Nanobody substitutions against a bacterial DUF433 protein

The target was a bacterial DUF433 domain-containing protein, possibly a single domain of it, with this sequence: MSSAETTERVPIHTDADGVVRVASTRVTLDTIVAAFDAGATAEEIAQQYPSVALADVYSVITYYLRHQSDVCAYLQKRQQQAATVRQENERRFPPSGVRERLLARRR

Its site was largely helical, mixing small hydrophobic side chains with aspartates and glutamines. The binder was a nanobody, which began as: QVQLVESGGGLVQAGGSLRLSCAASGFTVSSNSPGWYRQAPGKQRELVAAILRFGYKFYADFVKGRFTISRGNAKNTVYLQMNSLSVEDTAVYYCATPNRSGSGNSRKGYWGQGTQVTVSS

The predicted pose of the binder on its target:
């Protein structure tokens, strides 16, 4: 391959639930981005999540750096959806003894 | 100069709770991406939780809803509330934040000295 027009796909995909995952693994885009932004190197990320090849970690980091606003919007939407599902479940199934969890707020 | 000081560690029985604090000086917690890492003996340091810019909170899978990361902007402090602790949570816990000085490698960020958490059965 000598052409500058070689195209390589970013190793991410969106599953049926709208979650973006890395390569053919269960590791999420959220995971790679959070670890990188909190100071981990690609090598440290690959060591902590060994199902993801180092090359795929670098590719995802590159994608994040080039598309930060889109990735941040995706992550914000993910967090909002998780909060909504939690509130709905607690309303429908109010288990006794969870007063302390409600006071501690989410997770 | 940037300084991070952890506190709140100690010995706790399995099923118990601890609240870790990380007091920061020399930078503003609310405009950075602070995180908590841990390292057990013989293991590599691993990310536990982080607050990204814009407030997104990330937790490692092993947390399983037991820990909550938060920040107190008035006190310039990052917290980790740890509930339902088990012996597998025994480790030194470190507060960290990326170095945004324009070098390319954020893993050379600022780290605290660590606080020991020991969970007994």
């Amino acid at each position: 391959m000598s052409s500058a027009e070689t195209t390589e796909r970013v190793p991410i995909h969106t599953d049926a639930d709208g979650v973006v995952r890395v390569a053919s693994t269960r590791v999420t885009l959220d995971t790679i981005v959070a670890a990188f932004d909190a100071g981990a190197t690609a090598e440290e990320i690959a060591q902590q999540y060994p199902s993801v090849a180092l090359a795929d970690v670098y590719s995802v980091i590159t994608y994040y750096l080039r598309h930060q606003s889109d990735v941040c919007a995706y992550l914000q939407k993910r967090q909002q959806q998780a909060a909504t599902v939690r509130q709905e479940n607690e309303r429908r199934f109010p288990p006794s003894g969870v007063r302390e969890r409600l006071l501690a707020r989410r997770r | 100069q940037v300084q991070l000081v952890e506190s709140g560690g100690g010995l706790v029985q399995a099923g118990g709770s601890l609240r870790l604090s990380c007091a920061a000086s020399g930078f503003t917690v609310s405009s950075n991406s602070p995180g908590w890492y841990r390292q057990a003996p013989g293991k590599q340091r691993e990310l536990v939780a982080a607050i990204l810019r814009f407030g997104y909170k990330f937790y490692a899978d092993f947390v399983k809803g037991r820990f909550t990361i938060s920040r107190g902007n008035a006190k310039n402090t990052v917290y980790l509330q740890m509930n339902s602790l088990s012996v597998e949570d025994t480790a030194v816990y470190y507060c960290a934040t990326p170095n945004r000085s324009g070098s390319g490698n954020s893993r050379k960020g600022y780290w605290g000295q660590g606080t020991q958490v020991t969970v007994s059965s």

Every structure and every effect on binding described here was computed, and none was measured. Residues are numbered sequentially along each chain, not by an antibody scheme.

In the starting model, CDR2 made most of the contacts. Binder Phe54 lay against target Cys72, Leu75 and Gln76, binder Tyr56 hydrogen-bonded to target Asp30, and binder Phe58 covered target Asp30, Thr31 and Ala34. From the framework, Tyr37 and Leu47 rested on the target's patch of Ala34, Ala35 and Ala38. Each round modified the incumbent, meaning the best design up to that point.

1. The combination p.Phe54Leu/p.Tyr56Leu/p.Lys57Asn came out behind the starting design in the prediction. The two original rings had flanked target Leu75, and the binder's Lys57 backbone had bonded to target Gln79. The variant could not be placed reliably, so its contacts were unknown. Leucine cannot reproduce the tyrosine's hydrogen bond to target Asp30, a plausible cost, although the three substitutions could not be separated.

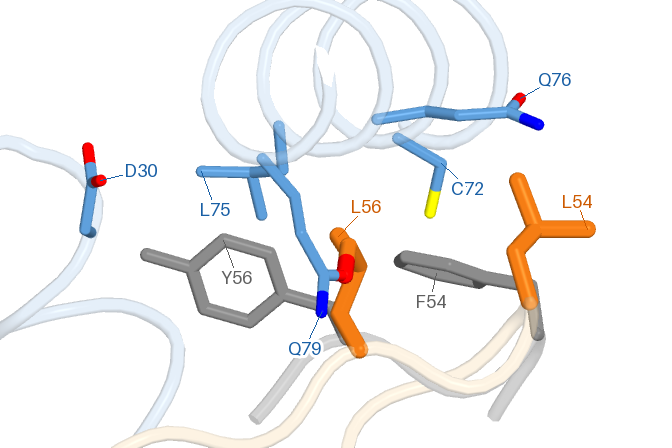
The substitutions p.Tyr56Leu and p.Phe54Leu, with old side chains in gray, new ones in orange, and target Asp30, Cys72, Leu75, Gln76 and Gln79 in blue. Dashes in these pictures mark polar contacts in a single prediction; the description keeps to bonds found in a majority of the models.

2. With p.Lys57Tyr, predicted binding was about the same, and the incumbent stayed. Both residues bonded to target Gln79 through their backbone, which probably explains why so different a side chain was tolerated. An added bond from the binder's Phe54 backbone to target Gln76 brought no evident benefit.

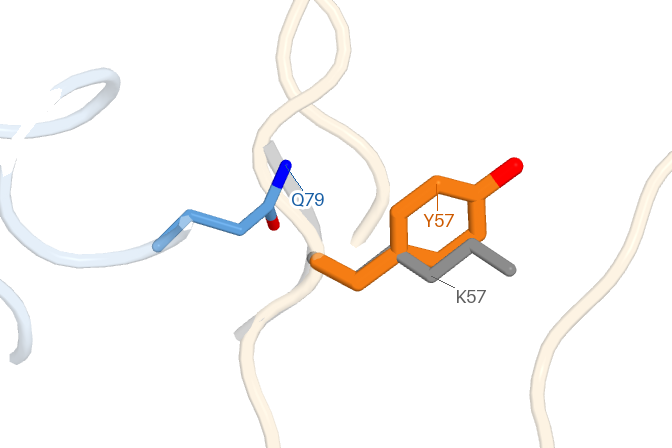
The substitution p.Lys57Tyr beside target Gln79.

3. The substitution p.Gly55Ile was predicted to destabilize the complex and was dropped. The glycine backbone had hydrogen-bonded to target Gln79, whereas the isoleucine variant had no dependable binding geometry. Glycine permits backbone angles that a branched residue resists, so the CDR2 turn may have been strained.

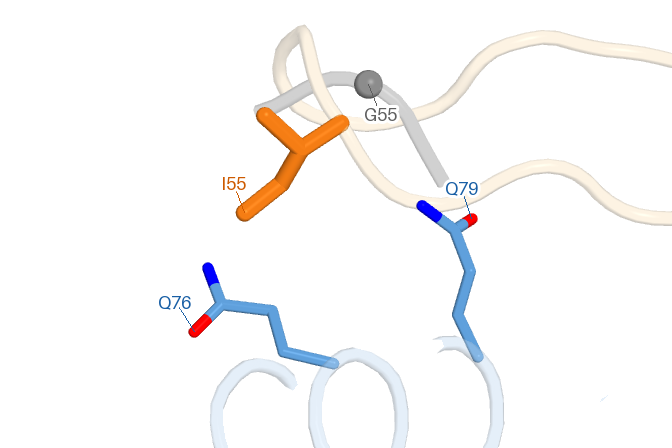
The substitution p.Gly55Ile with target Gln76 and Gln79.

4. For p.Ala50Leu, the result was a predicted loss. The binder's alanine had only grazed target Ala38, and the variant's placement was uncertain. There may have been too little room for leucine where the nanobody approached the alanine patch.

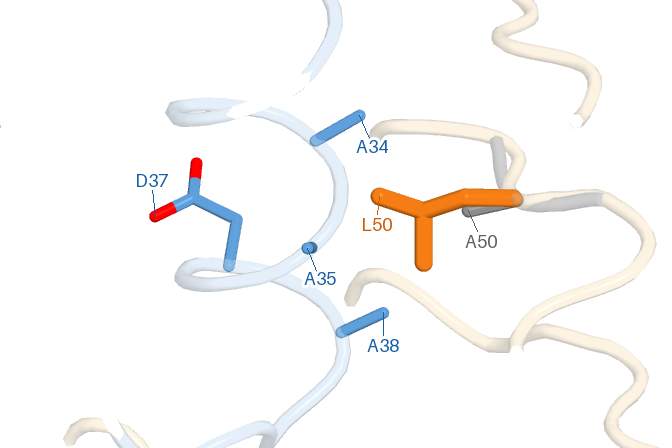
The p.Ala50Leu variant laid onto the earlier design's pose, with target Ala34, Ala35, Asp37 and Ala38.

5. Predicted binding was weaker with p.Leu52Phe/p.Phe54Thr/p.Lys57His. In the incumbent, Leu52 had leaned on target Asp37, while Phe54 and the Lys57 backbone had engaged the target helix from Cys72 to Gln79. No trustworthy arrangement emerged for the variant, so the contacts could not show which substitution was responsible.

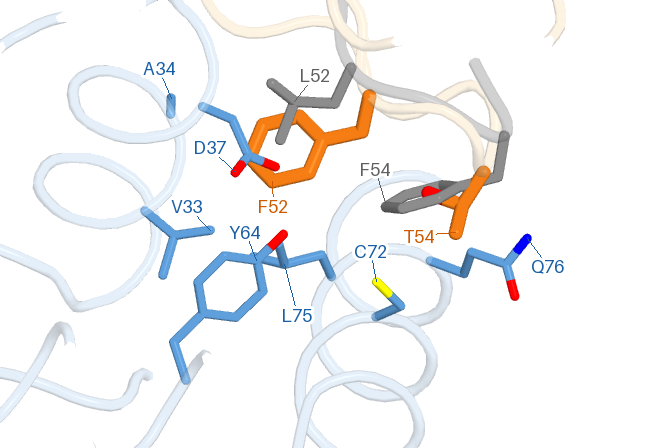
The substitutions p.Leu52Phe and p.Phe54Thr among target Ala34, Asp37, Cys72, Leu75 and Gln76.

6. The set p.Arg53Gly/p.Phe54Val/p.Tyr56Arg fell behind in the prediction, leaving the starting design in place. It removed the binder side chains that had hydrogen-bonded to target Gln68 and Asp30, along with the ring against target Cys72. Arginine could in principle pair with that aspartate, but the modelled complex was too uncertain to support this.

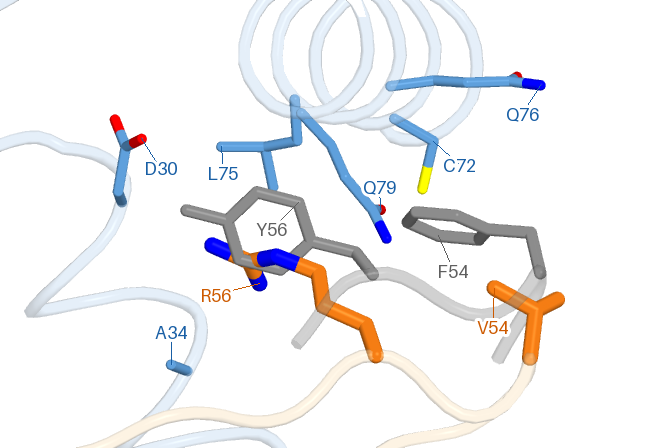
The substitutions p.Tyr56Arg and p.Phe54Val with target Asp30, Cys72, Leu75, Gln76 and Gln79.

7. In CDR3, p.Arg107Val left the prediction essentially unchanged and was not kept. The arginine had only brushed target Gly39, Ala40 and Thr41, and valine made no persistent contact. The binder's Gly55 backbone also lost its bond to target Gln79. Position 107 apparently contributed little in this design.

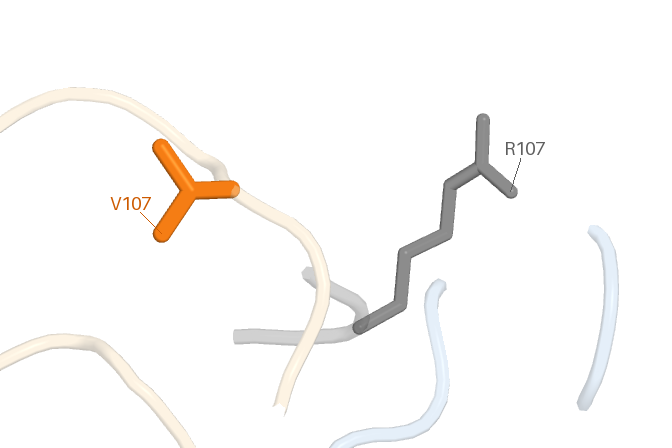
The substitution p.Arg107Val, with the old binder laid onto the new pose and no target residue near enough to draw.

8. The substitution p.Pro98Val gave a large predicted gain and became part of the incumbent. Proline had made only glancing contact with target Asp37, whereas valine settled against target Gly39. Elsewhere, binder Arg53 formed a salt bridge with target Asp37, and binder Arg107 bonded to the backbone of target Phe36. Releasing proline's backbone constraint may have let CDR3 fit around the end of this target helix.

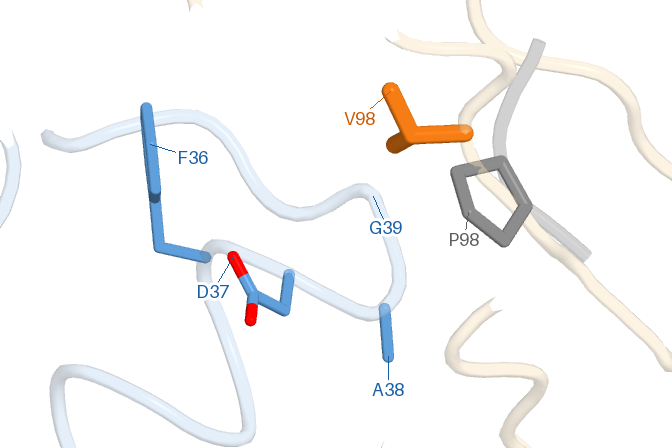
The substitution p.Pro98Val beside target Phe36, Asp37, Ala38 and Gly39.

9. Added to the Val98 design, p.Gly109Ser came out ahead in the prediction and was carried forward. Glycine had made no lasting contact, and serine only skimmed target Gly39, while binder Val98 lost its close fit against that residue. These contacts did not explain the gain, although serine may have restrained a flexible loop.

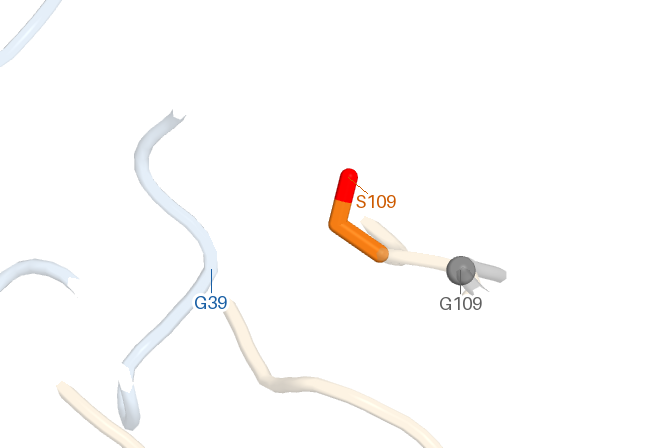
The substitution p.Gly109Ser near target Gly39.

10. With p.Leu52Val/p.Tyr56Ile/p.Arg107Tyr, predicted binding was far weaker than the incumbent's. Binder Val52 kept contact with target Ala34 and added Asp37. Binder Ile56 still touched target Leu75 and Gln79 but lost the hydrogen bonds to Asp30 and Gln79, and binder Tyr107 gave up the arginine's hold on target Phe36. Other contacts shifted in both directions. The missing polar bonds were a plausible cause, though no substitution was isolated.

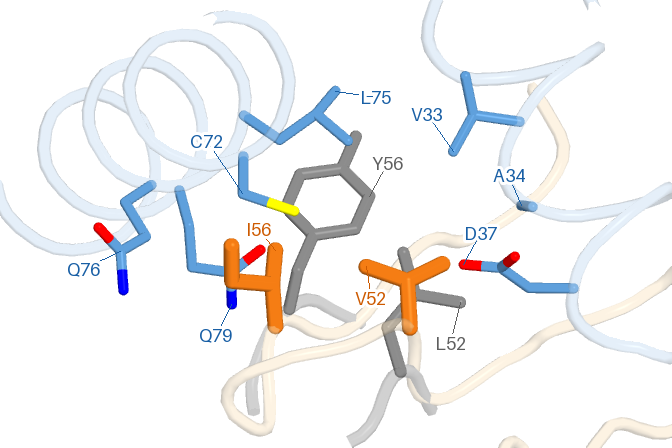
The substitutions p.Tyr56Ile and p.Leu52Val with target Ala34, Asp37, Leu75 and Gln79.

11. The combination p.Arg53Ser/p.Phe58Asn/p.Ser109Gly produced a large predicted loss, with no reliable placement of the binder. Its Arg53 and Ser109 had touched the target only lightly, whereas Phe58 had covered target Asp30, Thr31 and Ala34. Losing that ring may have been costly, but the variant also reversed the favorable substitution of round 9.

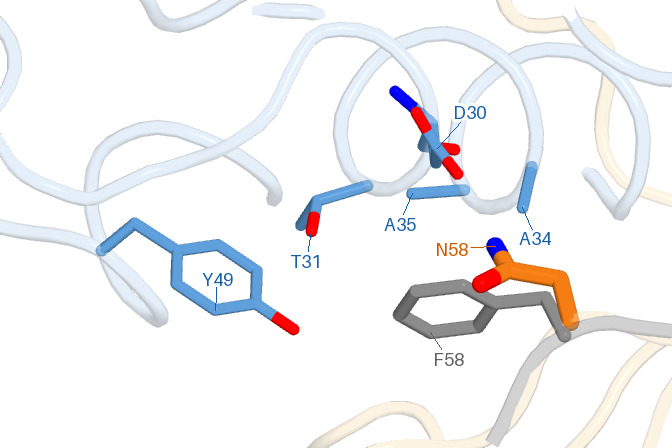
The substitution p.Phe58Asn, with the variant laid onto the earlier design's pose, near target Asp30, Thr31, Ala34, Ala35 and Tyr49.

12. On its own, p.Phe54Asn was about level with the incumbent in the prediction and was not adopted. The ring had rested on target Cys72, Leu75 and Gln76. Asparagine instead hydrogen-bonded to the Cys72 backbone and, through its own backbone, to Gln76, while binder Tyr56 lost its backbone bond to target Gln79. Polar contacts could apparently replace the aromatic ones here.

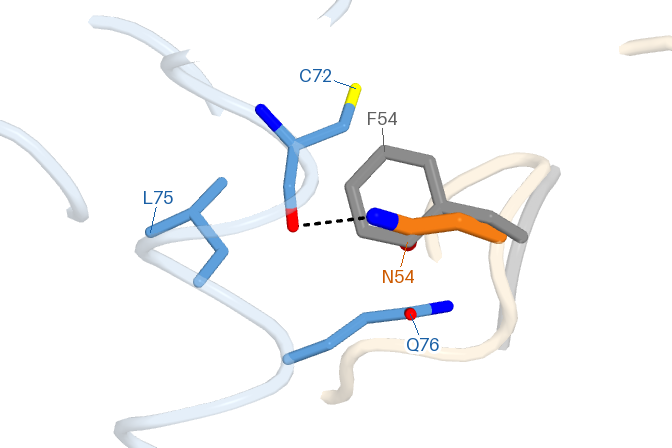
The substitution p.Phe54Asn against target Cys72, Leu75 and Gln76.

13. The set p.Leu52Tyr/p.Phe54Val/p.Thr97His was predicted to destabilize the complex greatly. Binder Tyr52 reached beyond target Ala34 to Val33, Asp37 and Leu75, but binder Val54 retained only target Gln76, and binder His97 lost threonine's faint contact with target Ala38. The binder's Phe58 also left target Asp30, while its Arg45 gained a salt bridge with target Glu44. Bulk at position 52 might have unsettled its neighbors, although the other substitutions could equally have contributed.

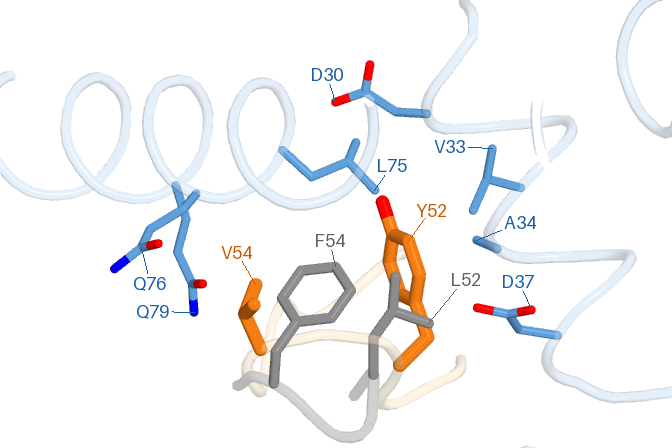
The substitutions p.Leu52Tyr and p.Phe54Val among target Val33, Ala34, Asp37, Leu75 and Gln76.

14. The substitution p.Phe58Tyr made no appreciable difference to predicted binding, so the incumbent remained. The ring kept its place on target Asp30, Thr31 and Ala34, and the new hydroxyl bonded to Thr31. Binder Arg53 gained a bond to target Gln68, while the binder's Tyr56 backbone lost one to target Gln79, perhaps offsetting the additions.

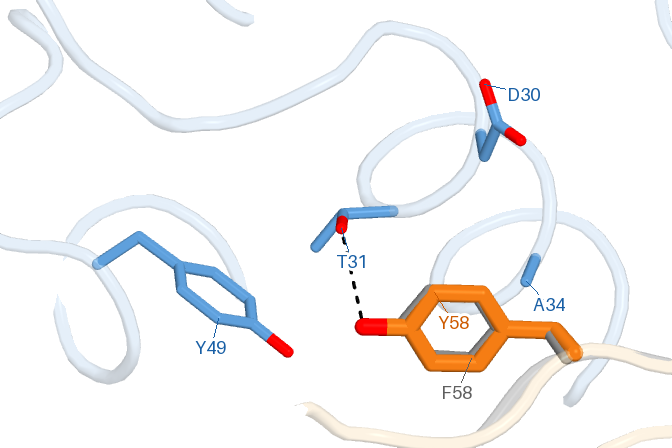
The substitution p.Phe58Tyr with target Asp30, Thr31, Ala34 and Tyr49.

15. Predicted binding was stronger with p.Phe54Asn/p.Phe58Tyr/p.Val98Thr, and this variant became the incumbent. Binder Asn54 and Tyr58 repeated the hydrogen bonds they had made separately. Where Val98 had only grazed the target, Thr98 lay against target Asp37 and Gly39 and bonded to the Asp37 backbone through both its hydroxyl and its own backbone. Binder Arg100 gained bonds to target Tyr64 and Gln68, and the binder's Gly102 backbone also bonded to Gln68. Binder Gln44 left target Gln47, and the bond from the binder's Tyr56 backbone to target Gln79 lapsed. Threonine resembles valine in shape but can satisfy exposed backbone groups at a helix end. Since the other two substitutions had each been neutral, it was the likeliest contributor, but it was never tested alone and the gain may have needed the combination.

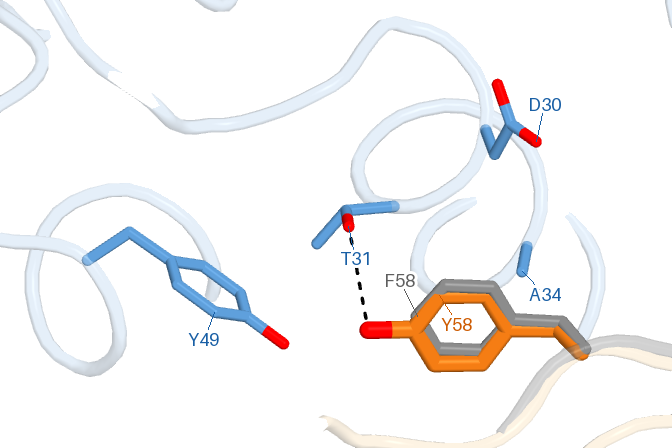
The p.Phe58Tyr substitution of this round, beside target Asp30, Thr31, Ala34 and Tyr49.

16. The p.Ser109Met variant came out far behind in the prediction and was discarded. In the incumbent, serine had hydrogen-bonded to the backbone of target Gly39, and methionine kept the contact without the bond. Binder Arg107 gained a hold on Gly39, but binder Trp111 lost contact with it. The backbone-to-backbone bond between binder Thr98 and target Asp37 also disappeared, as did the bond from binder Gly102 to target Gln68. The longer side chain probably displaced CDR3 from a close fit.

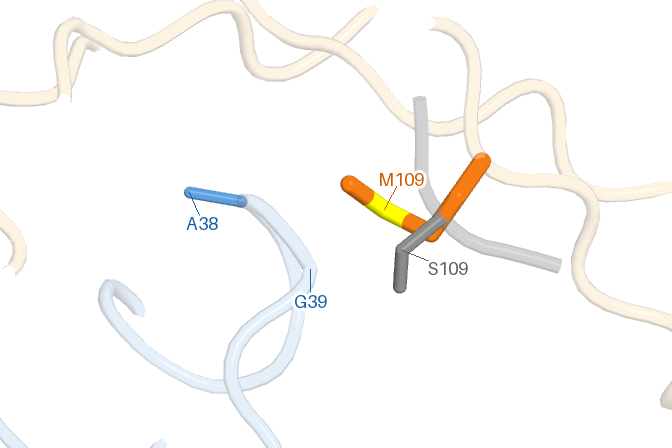
The substitution p.Ser109Met beside target Ala38 and Gly39.

The best design overall came from round 15 and carried p.Phe54Asn/p.Phe58Tyr/p.Pro98Thr/p.Gly109Ser relative to the start. It finished far ahead of the starting design in the prediction, with a confidently modelled interface. Its sequence was: QVQLVESGGGLVQAGGSLRLSCAASGFTVSSNSPGWYRQAPGKQRELVAAILRNGYKYYADFVKGRFTISRGNAKNTVYLQMNSLSVEDTAVYYCATTNRSGSGNSRKSYWGQGTQVTVSS

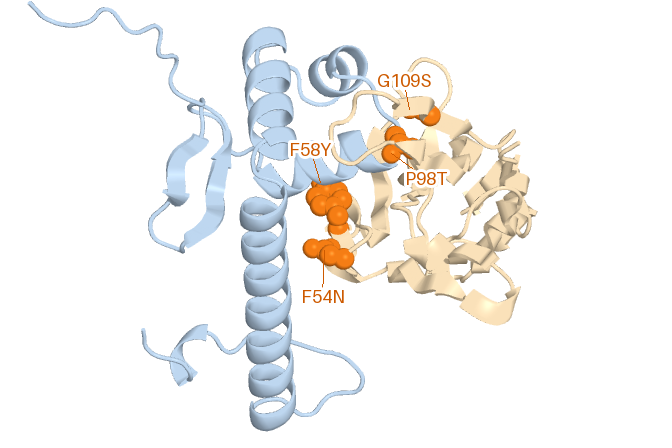
The whole final complex, with the target in pale blue, the binder in pale orange and the side chains that differ from the start as orange spheres.

The predictions favored a CDR3 that fitted closely against the target backbone from Phe36 to Ala40. At binder position 98, this meant a compact, branched residue in place of proline, with threonine offering additional hydrogen bonding. At position 109, serine was preferred to glycine and strongly preferred to methionine. In the final model, binder Arg100 joined target Asp37, Tyr64 and Gln68, and binder Arg107 bonded to the backbone of target Phe36 and Ala40, although neither arginine was tested alone in that setting.

In CDR2, the favored designs kept Tyr56 bonded to target Asp30, Leu52 against the target's Ala34 helix, and a phenylalanine or tyrosine ring at position 58. The evidence against other residues at those positions came only from combined substitutions. Binder position 54 accepted phenylalanine or asparagine, and position 57, which bound through its backbone, accepted lysine or tyrosine. Framework Tyr37 and Leu47 covered the target's alanine patch and were never varied. What the predictions most clearly disfavored was bulk in place of the binder's small Ala50, Gly55 and Ser109.